# Side-chain changes in a minibinder against ribosomal protein uL10

The target was the bacterial large ribosomal subunit protein uL10.

Target sequence: MANPKKVAQVEQIRGWLQKAHAQILVDYRGLTVREITDLRRQLRSAGAELHVVKNTLYRRAYNGDLPEGLEPHLEGMTAVAFVMGDEAACAKALTDFIKQVRKAEVKTLILSGKVYPASAVETLAKMPPREVLLAQVVGALQSPITGLVGTLSELIGQFVRTLQAVADKKAETQA

Starting binder: DEEREKELARLERALEVGRKAFVEFMGEELGEGDPEKKKIVEEIAAHVYERASEEIIEEFKASQ

The predicted pose of the binder on its target:
Amino acid sequence: MANPKKVAQVEQIRGWLQKAHAQILVDYRGLTVREITDLRRQLRSAGAELHVVKNTLYRRAYNGDLPEGLEPHLEGMTAVAFVMGDEAACAKALTDFIKQVRKAEVKTLILSGKVYPASAVETLAKMPPREVLLAQVVGALQSPITGLVGTLSELIGQFVRTLQAVADKKAETQA
Amino acid sequence: DEEREKELARLERALEVGRKAFVEFMGEELGEGDPEKKKIVEEIAAHVYERASEEIIEEFKASQ
């Protein structure tokens, strides 16, 4: 029978697993307490909760349903960003922080129960923000053309052109 | 009500077609010619789009 404190910690982790839409596992080695506190604050502003977890308790929280490929990452110092909000915004906040302090590194990204390489966090950070996606889809669907013709090809074209304009603007600004 | 149900079905189809277009676009834009990276990009793009789509559908239903 497990220690009562460990049982409570496992249940707490299970609660976070149920709420999160994504998870970013971070090796927080080398971060000071102030740096971890700053990261936690920045991630919370983006819609994520950062928690340091014991690997054994995190593993137990899955109750035998550990995602394939996750086990190798459950070594050493682990903090998990449980993403409750915008995954792209949270990924960007984390990657910007790591770039600034030049410490810590991403272990893996978990989306929809799948384990992705650490580099996938950079890819996620490059996705359009949710607000941009919502605005563009709503705008395209309110077009008079969608109401009359209902052509799926035209809707795709409007949507793709809009996303291209956003991507082009980001590339120009970043270049 | 019947008109609203038709509009919801149209919205859902448009969102699914849009998903295909978005996923393909992001895969080409961020895949850098690497098939393995392109697959990962497409999966991430699908996740992000599907979450936004769920919100749009919920907002549409709430407006009725």

All structures and binding effects described here were predicted by computation, and none was measured.

## Trial 1: L11→M and Y49→V

The starting binder was the first template, meaning the best design so far. Its L11, in helix 1, rested on target L141, while Y49, in helix 2, grazed target V137. The predicted interaction between the target and the L11→M, Y49→V variant suffered greatly. The binder shifted, bringing M11 against target F159 and V49 against L133, and binder H47, A52 and I56 each lost a contact. This disturbance of helix 2 may explain the decline.

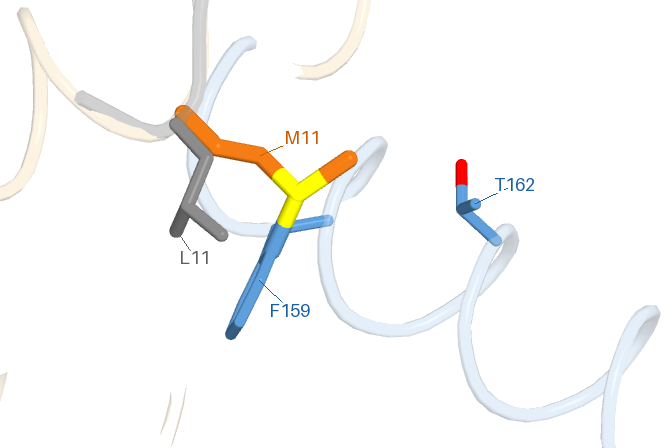
L11→M near target F159 and T162, with the old binder laid onto the new pose (old side chain gray, new one orange, target residues blue). Throughout, dashed lines are the polar contacts of just the one model drawn; the discussion ignores those that don't recur across predictions.

## Trial 2: A45→L

Binder A45, in helix 2, lay against target M127. The predicted effect of A45→L on binding was strongly negative. No reliable binding arrangement emerged, suggesting that a snug site had too little room for leucine.

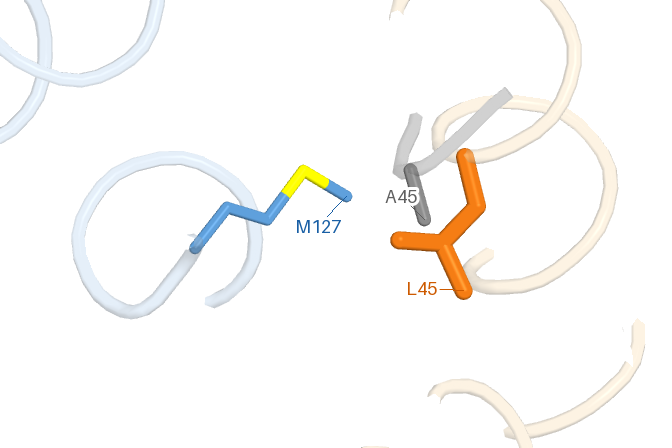
A45→L beside target M127.

## Trial 3: A45→I

The same alanine facing target M127 became isoleucine. Introduced into the binder, A45→I gave a predicted affinity that was severely compromised. The binder again could not be placed with confidence. Two differently branched hydrophobic residues had fared alike, pointing to size as the likely obstacle.

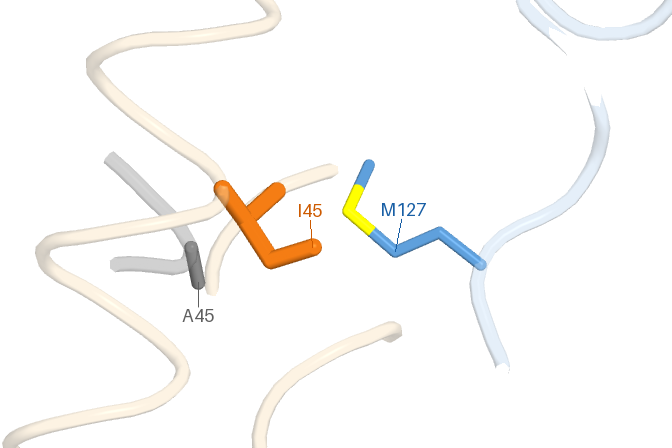
A45→I beside target M127.

## Trial 4: Y49→D and R51→Q

Binder Y49 had only a marginal contact with target V137. R51, also in helix 2, formed a salt bridge with target E87 and hydrogen bonds to H21 and the G85 backbone. The modelled interaction between the target and the Y49→D, R51→Q variant suffered badly, and no dependable pose was found. Glutamine could not supply the salt bridge, and aspartate brought charge near a hydrophobic surface, so either might have been responsible.

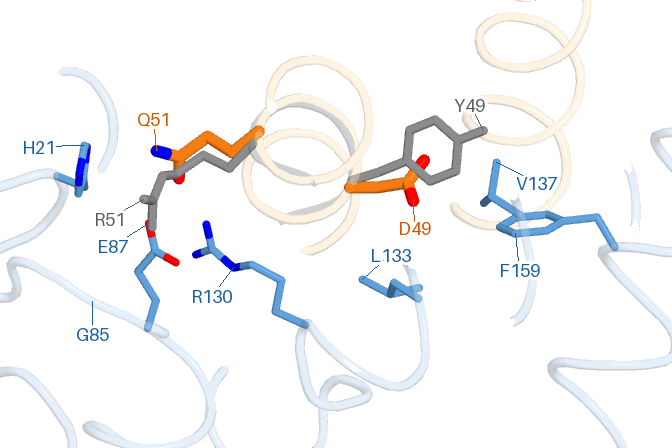
Y49→D and R51→Q laid onto the earlier pose, with target residues including H21, E87 and V137.

## Trial 5: I44→T and R51→Y

Binder I44, in helix 2, nestled among target L111, A120, T123, L124 and M127, while R51 paired with target E87. The computed effect of I44→T with R51→Y on binding was sharply negative. The complex had no convincing structure. A smaller, polar threonine probably suited the hydrophobic pocket poorly, but the arginine's charge was removed at the same time.

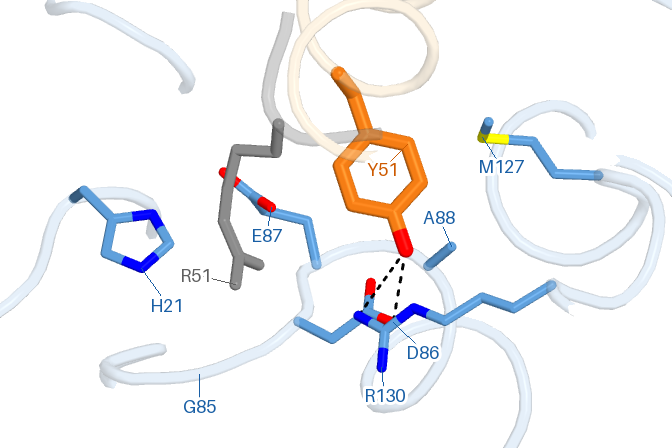
R51→Y among target residues including H21, E87 and R130.

## Trial 6: F25→L and I40→V

Binder F25, in helix 1, brushed target V160, and I40, in helix 2, leaned on target Y116 and P117. Together, F25→L and I40→V gave a predicted affinity that was heavily compromised. L25 made no lasting contact, and V40 only skimmed target Y116 and A120. The binder moved, losing V48's packing on target M127 and R51's on E87. The smaller side chains may have left it less well seated.

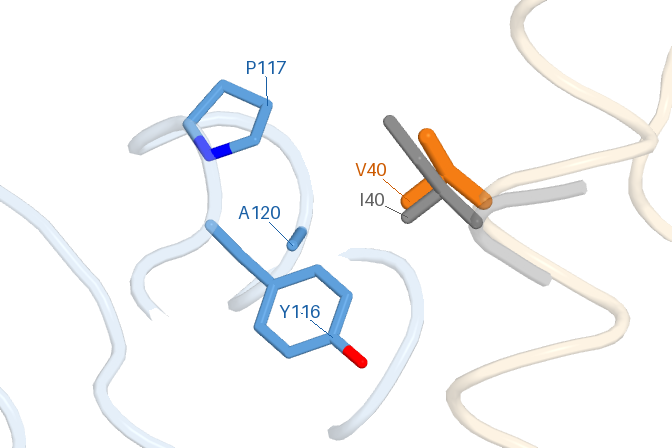
I40→V near target Y116, P117 and A120.

## Trial 7: R13→G and V41→R

Binder R13, in helix 1, had no regular partner on the target, whereas V41, in helix 2, touched target T123. The predicted interaction between the target and the R13→G, V41→R variant suffered. R41 still met T123 and binder Y49 reached target L133, but R51 lost its hydrogen bond to the target's G85 backbone. Glycine may have destabilized helix 1, or arginine may have fitted less well than the compact valine.

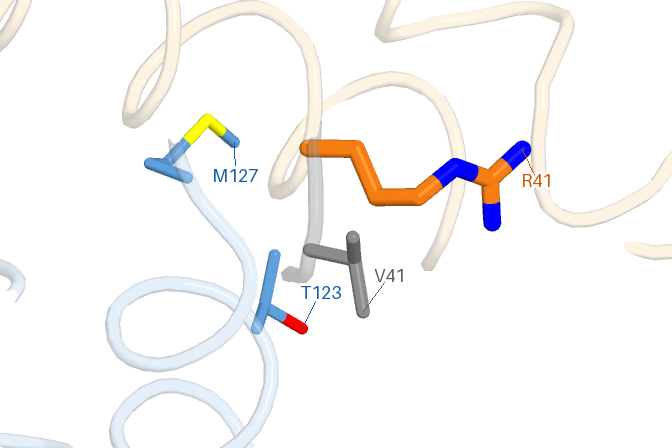
V41→R near target T123 and M127.

## Trial 8: A21→M

Binder A21, in helix 1, lay just within reach of target I156. The predicted effect of A21→M on binding was neutral, so the mutation was not retained. In a shifted pose, M21 reached target L141, but binder L11 left that residue and I56 left target V137. Gains and losses apparently balanced.

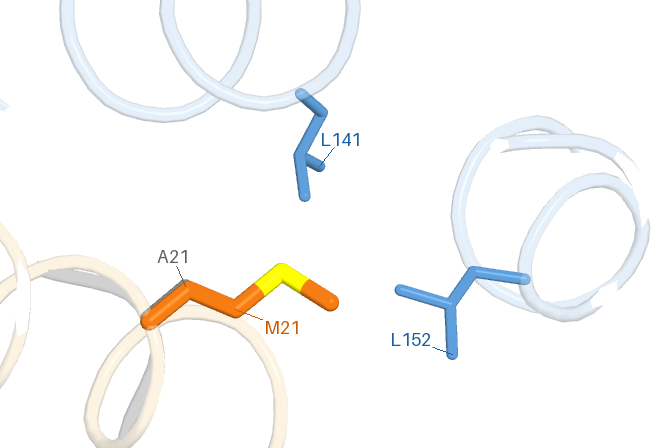
A21→M near target L141 and L152, with the old binder laid onto the new pose.

## Trial 9: I40→A and Y49→F

Binder I40 covered target Y116 and P117, and Y49 lightly touched target V137. Introduced together, I40→A and Y49→F left the computed affinity greatly compromised. F49 retained the faint contact, but A40 no longer engaged the target. The pose changed, separating binder L11 from target L141 and R51 from the G85 backbone. As in trial 6, shortening residue 40 was a plausible but unisolated cause.

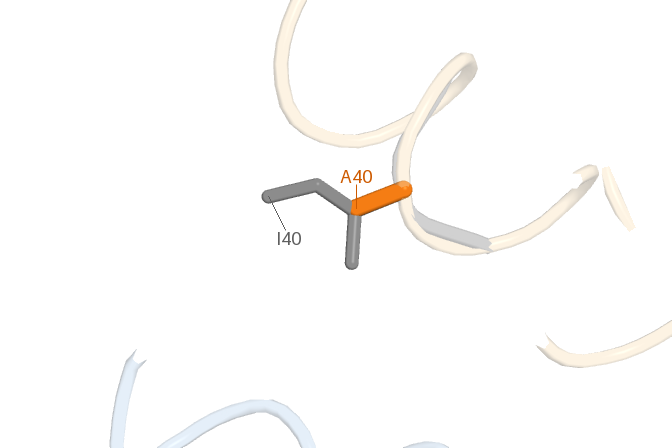
I40→A, with the old binder laid onto the new pose and no target residue close enough to draw.

## Trial 10: E43→K and Y49→M

Binder E43, in helix 2, formed a salt bridge with target K114 and a hydrogen bond to Y116, while Y49 sat at the edge of target V137. The modelled interaction between the target and the E43→K, Y49→M variant suffered. M49 packed against V137, but K43 kept only packing with Y116, and a shift drew binder L11 off target L141. Reversing the charge opposite a lysine was the likelier cause.

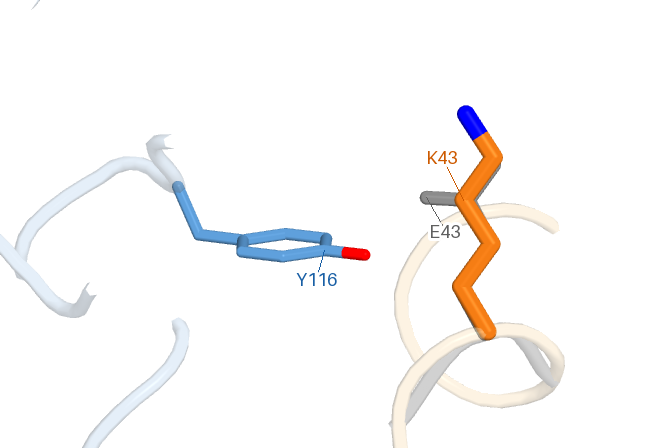
E43→K beside target Y116, with the old binder laid onto the new pose.

## Trial 11: L30→R and R51→K

Binder L30, in helix 1, rested on target K126, and R51 linked target H21, G85 and E87. The predicted effect of L30→R with R51→K on binding was strongly negative. Yet K51 preserved those links, and R30 added a hydrogen bond to the K126 backbone. Binder H47 lost its packing on target E87, and R30 placed positive charge near a lysine, but the contacts did not explain so large a decline.

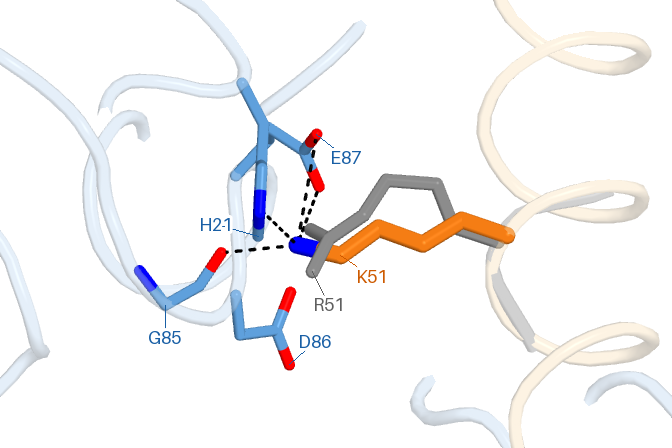
R51→K near target H21, G85, D86 and E87, with the old binder laid onto the new pose.

## Trial 12: R13→Q

Binder R13 had no persistent contact with the target. Introduced alone, R13→Q gave a predicted affinity that was conserved, and the template stayed unchanged. Although the pose shifted, Q13 likewise found no partner. The arginine itself therefore seemed dispensable, suggesting that the loss in trial 7 came from glycine or V41→R.

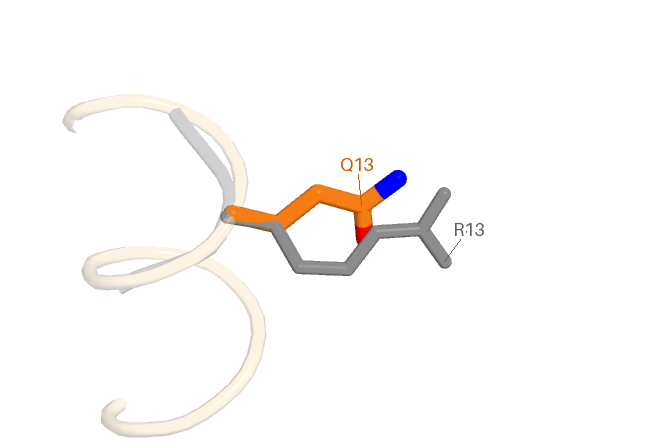
R13→Q, with the old binder laid onto the new pose and no target residue near enough to show.

## Trial 13: H47→Y and V48→L

In helix 2, binder H47 hydrogen-bonded to target E87 and S112 and touched L111, while V48 contacted target M127. The predicted interaction between the target and the H47→Y, V48→L variant benefited, and this variant became the template. Y47 hydrogen-bonded to target E87 and the H21 backbone, and packed against E87, L111 and S112. L48 extended to target E87 and L124 while retaining M127. The binder resettled, with A52 gaining target L134 and I44 leaving A120. The larger pair probably filled spare room, although their contributions were not separated.

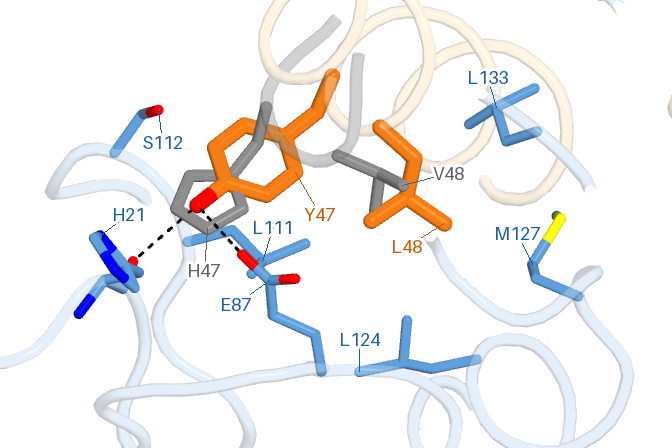
H47→Y and V48→L among target residues including H21, E87, L111, L124 and M127.

## Trial 14: A52→V

In the new template, binder A52, in helix 2, touched target L133 and L134. The computed effect of A52→V on binding was positive, and the mutation was carried forward. V52 kept both contacts and added target V137. Fuller coverage of this hydrophobic patch apparently outweighed the contacts lost between binder L11 and F60 and target L152, and between binder M26 and target P128.

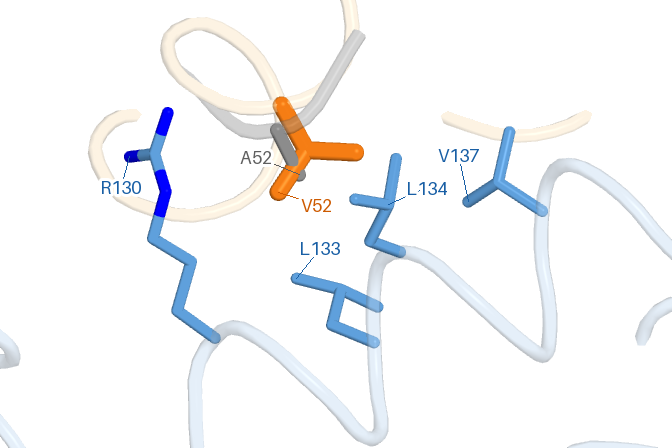
A52→V near target R130, L133, L134 and V137, with the old binder laid onto the new pose.

## Trial 15: E32→N

Binder E32 lay in the loop between the helices, without a consistent target contact. Introduced into the binder, E32→N left the predicted affinity essentially conserved, and it was not adopted. N32 also stayed clear of the target, so charge here probably mattered little.

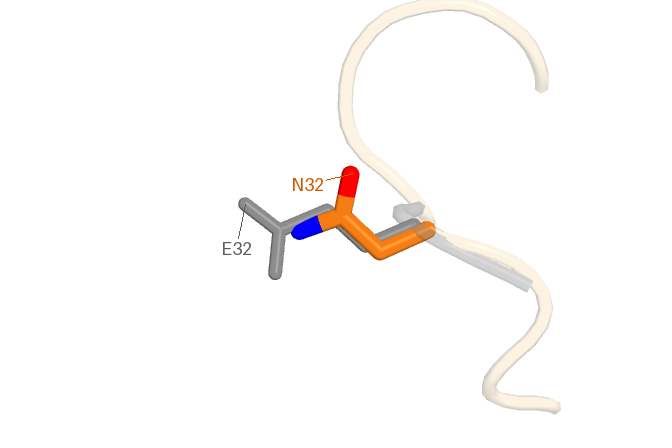
E32→N, with the old binder laid onto the new pose and no target residue within drawing range.

## Trial 16: E7→Q and K38→R

Neither binder E7, in helix 1, nor K38, in helix 2, steadily engaged the target. The modelled interaction between the target and the E7→Q, K38→R variant was essentially unaffected, and the template stood. R38 remained unpartnered, while Q7 met target L152, a contact perhaps too peripheral to matter.

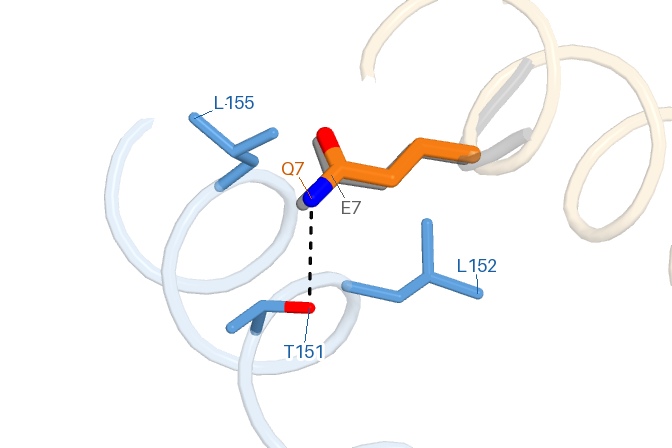
E7→Q near target T151, L152 and L155, with the old binder laid onto the new pose.

## The resulting design and the target's preferences

The best design came from trial 14 and carried H47→Y, V48→L and A52→V. Its interface was modelled with confidence, and its predicted binding surpassed that of the starting binder.

Final binder: DEEREKELARLERALEVGRKAFVEFMGEELGEGDPEKKKIVEEIAAYLYERVSEEIIEEFKASQ

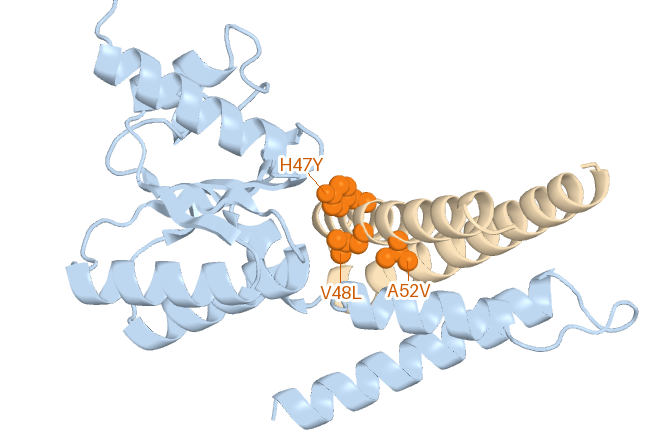
The final complex, with the target pale blue, the binder pale orange and the side chains that differ from the start as orange spheres.

The predictions favored an interface carried mainly by binder helix 2, supported by L11, F22, M26 and L30 in helix 1. Its hydrophobic center wanted side chains matched to the available space: isoleucine at 44 and leucine at 48 against target L124 and M127, a small alanine at 45, and valine at 52 against target L133, L134 and V137. Around these, the best design placed binder I40 on target Y116 and P117 and a tyrosine at 47, whose ring packed while it hydrogen-bonded to target H21 and E87. Binder E43, R51 and E55 complemented the charges of target K114, E87 and R130, respectively.

The clearest thing to avoid was bulk at binder position 45. The predictions also disfavored shortening I40, making I44 polar, reversing the charge of E43 and replacing R51, even with lysine, although each was tested only alongside another mutation. Polar substitutions at binder positions 7, 13, 32 and 38, outside the main interface, offered no predicted gain.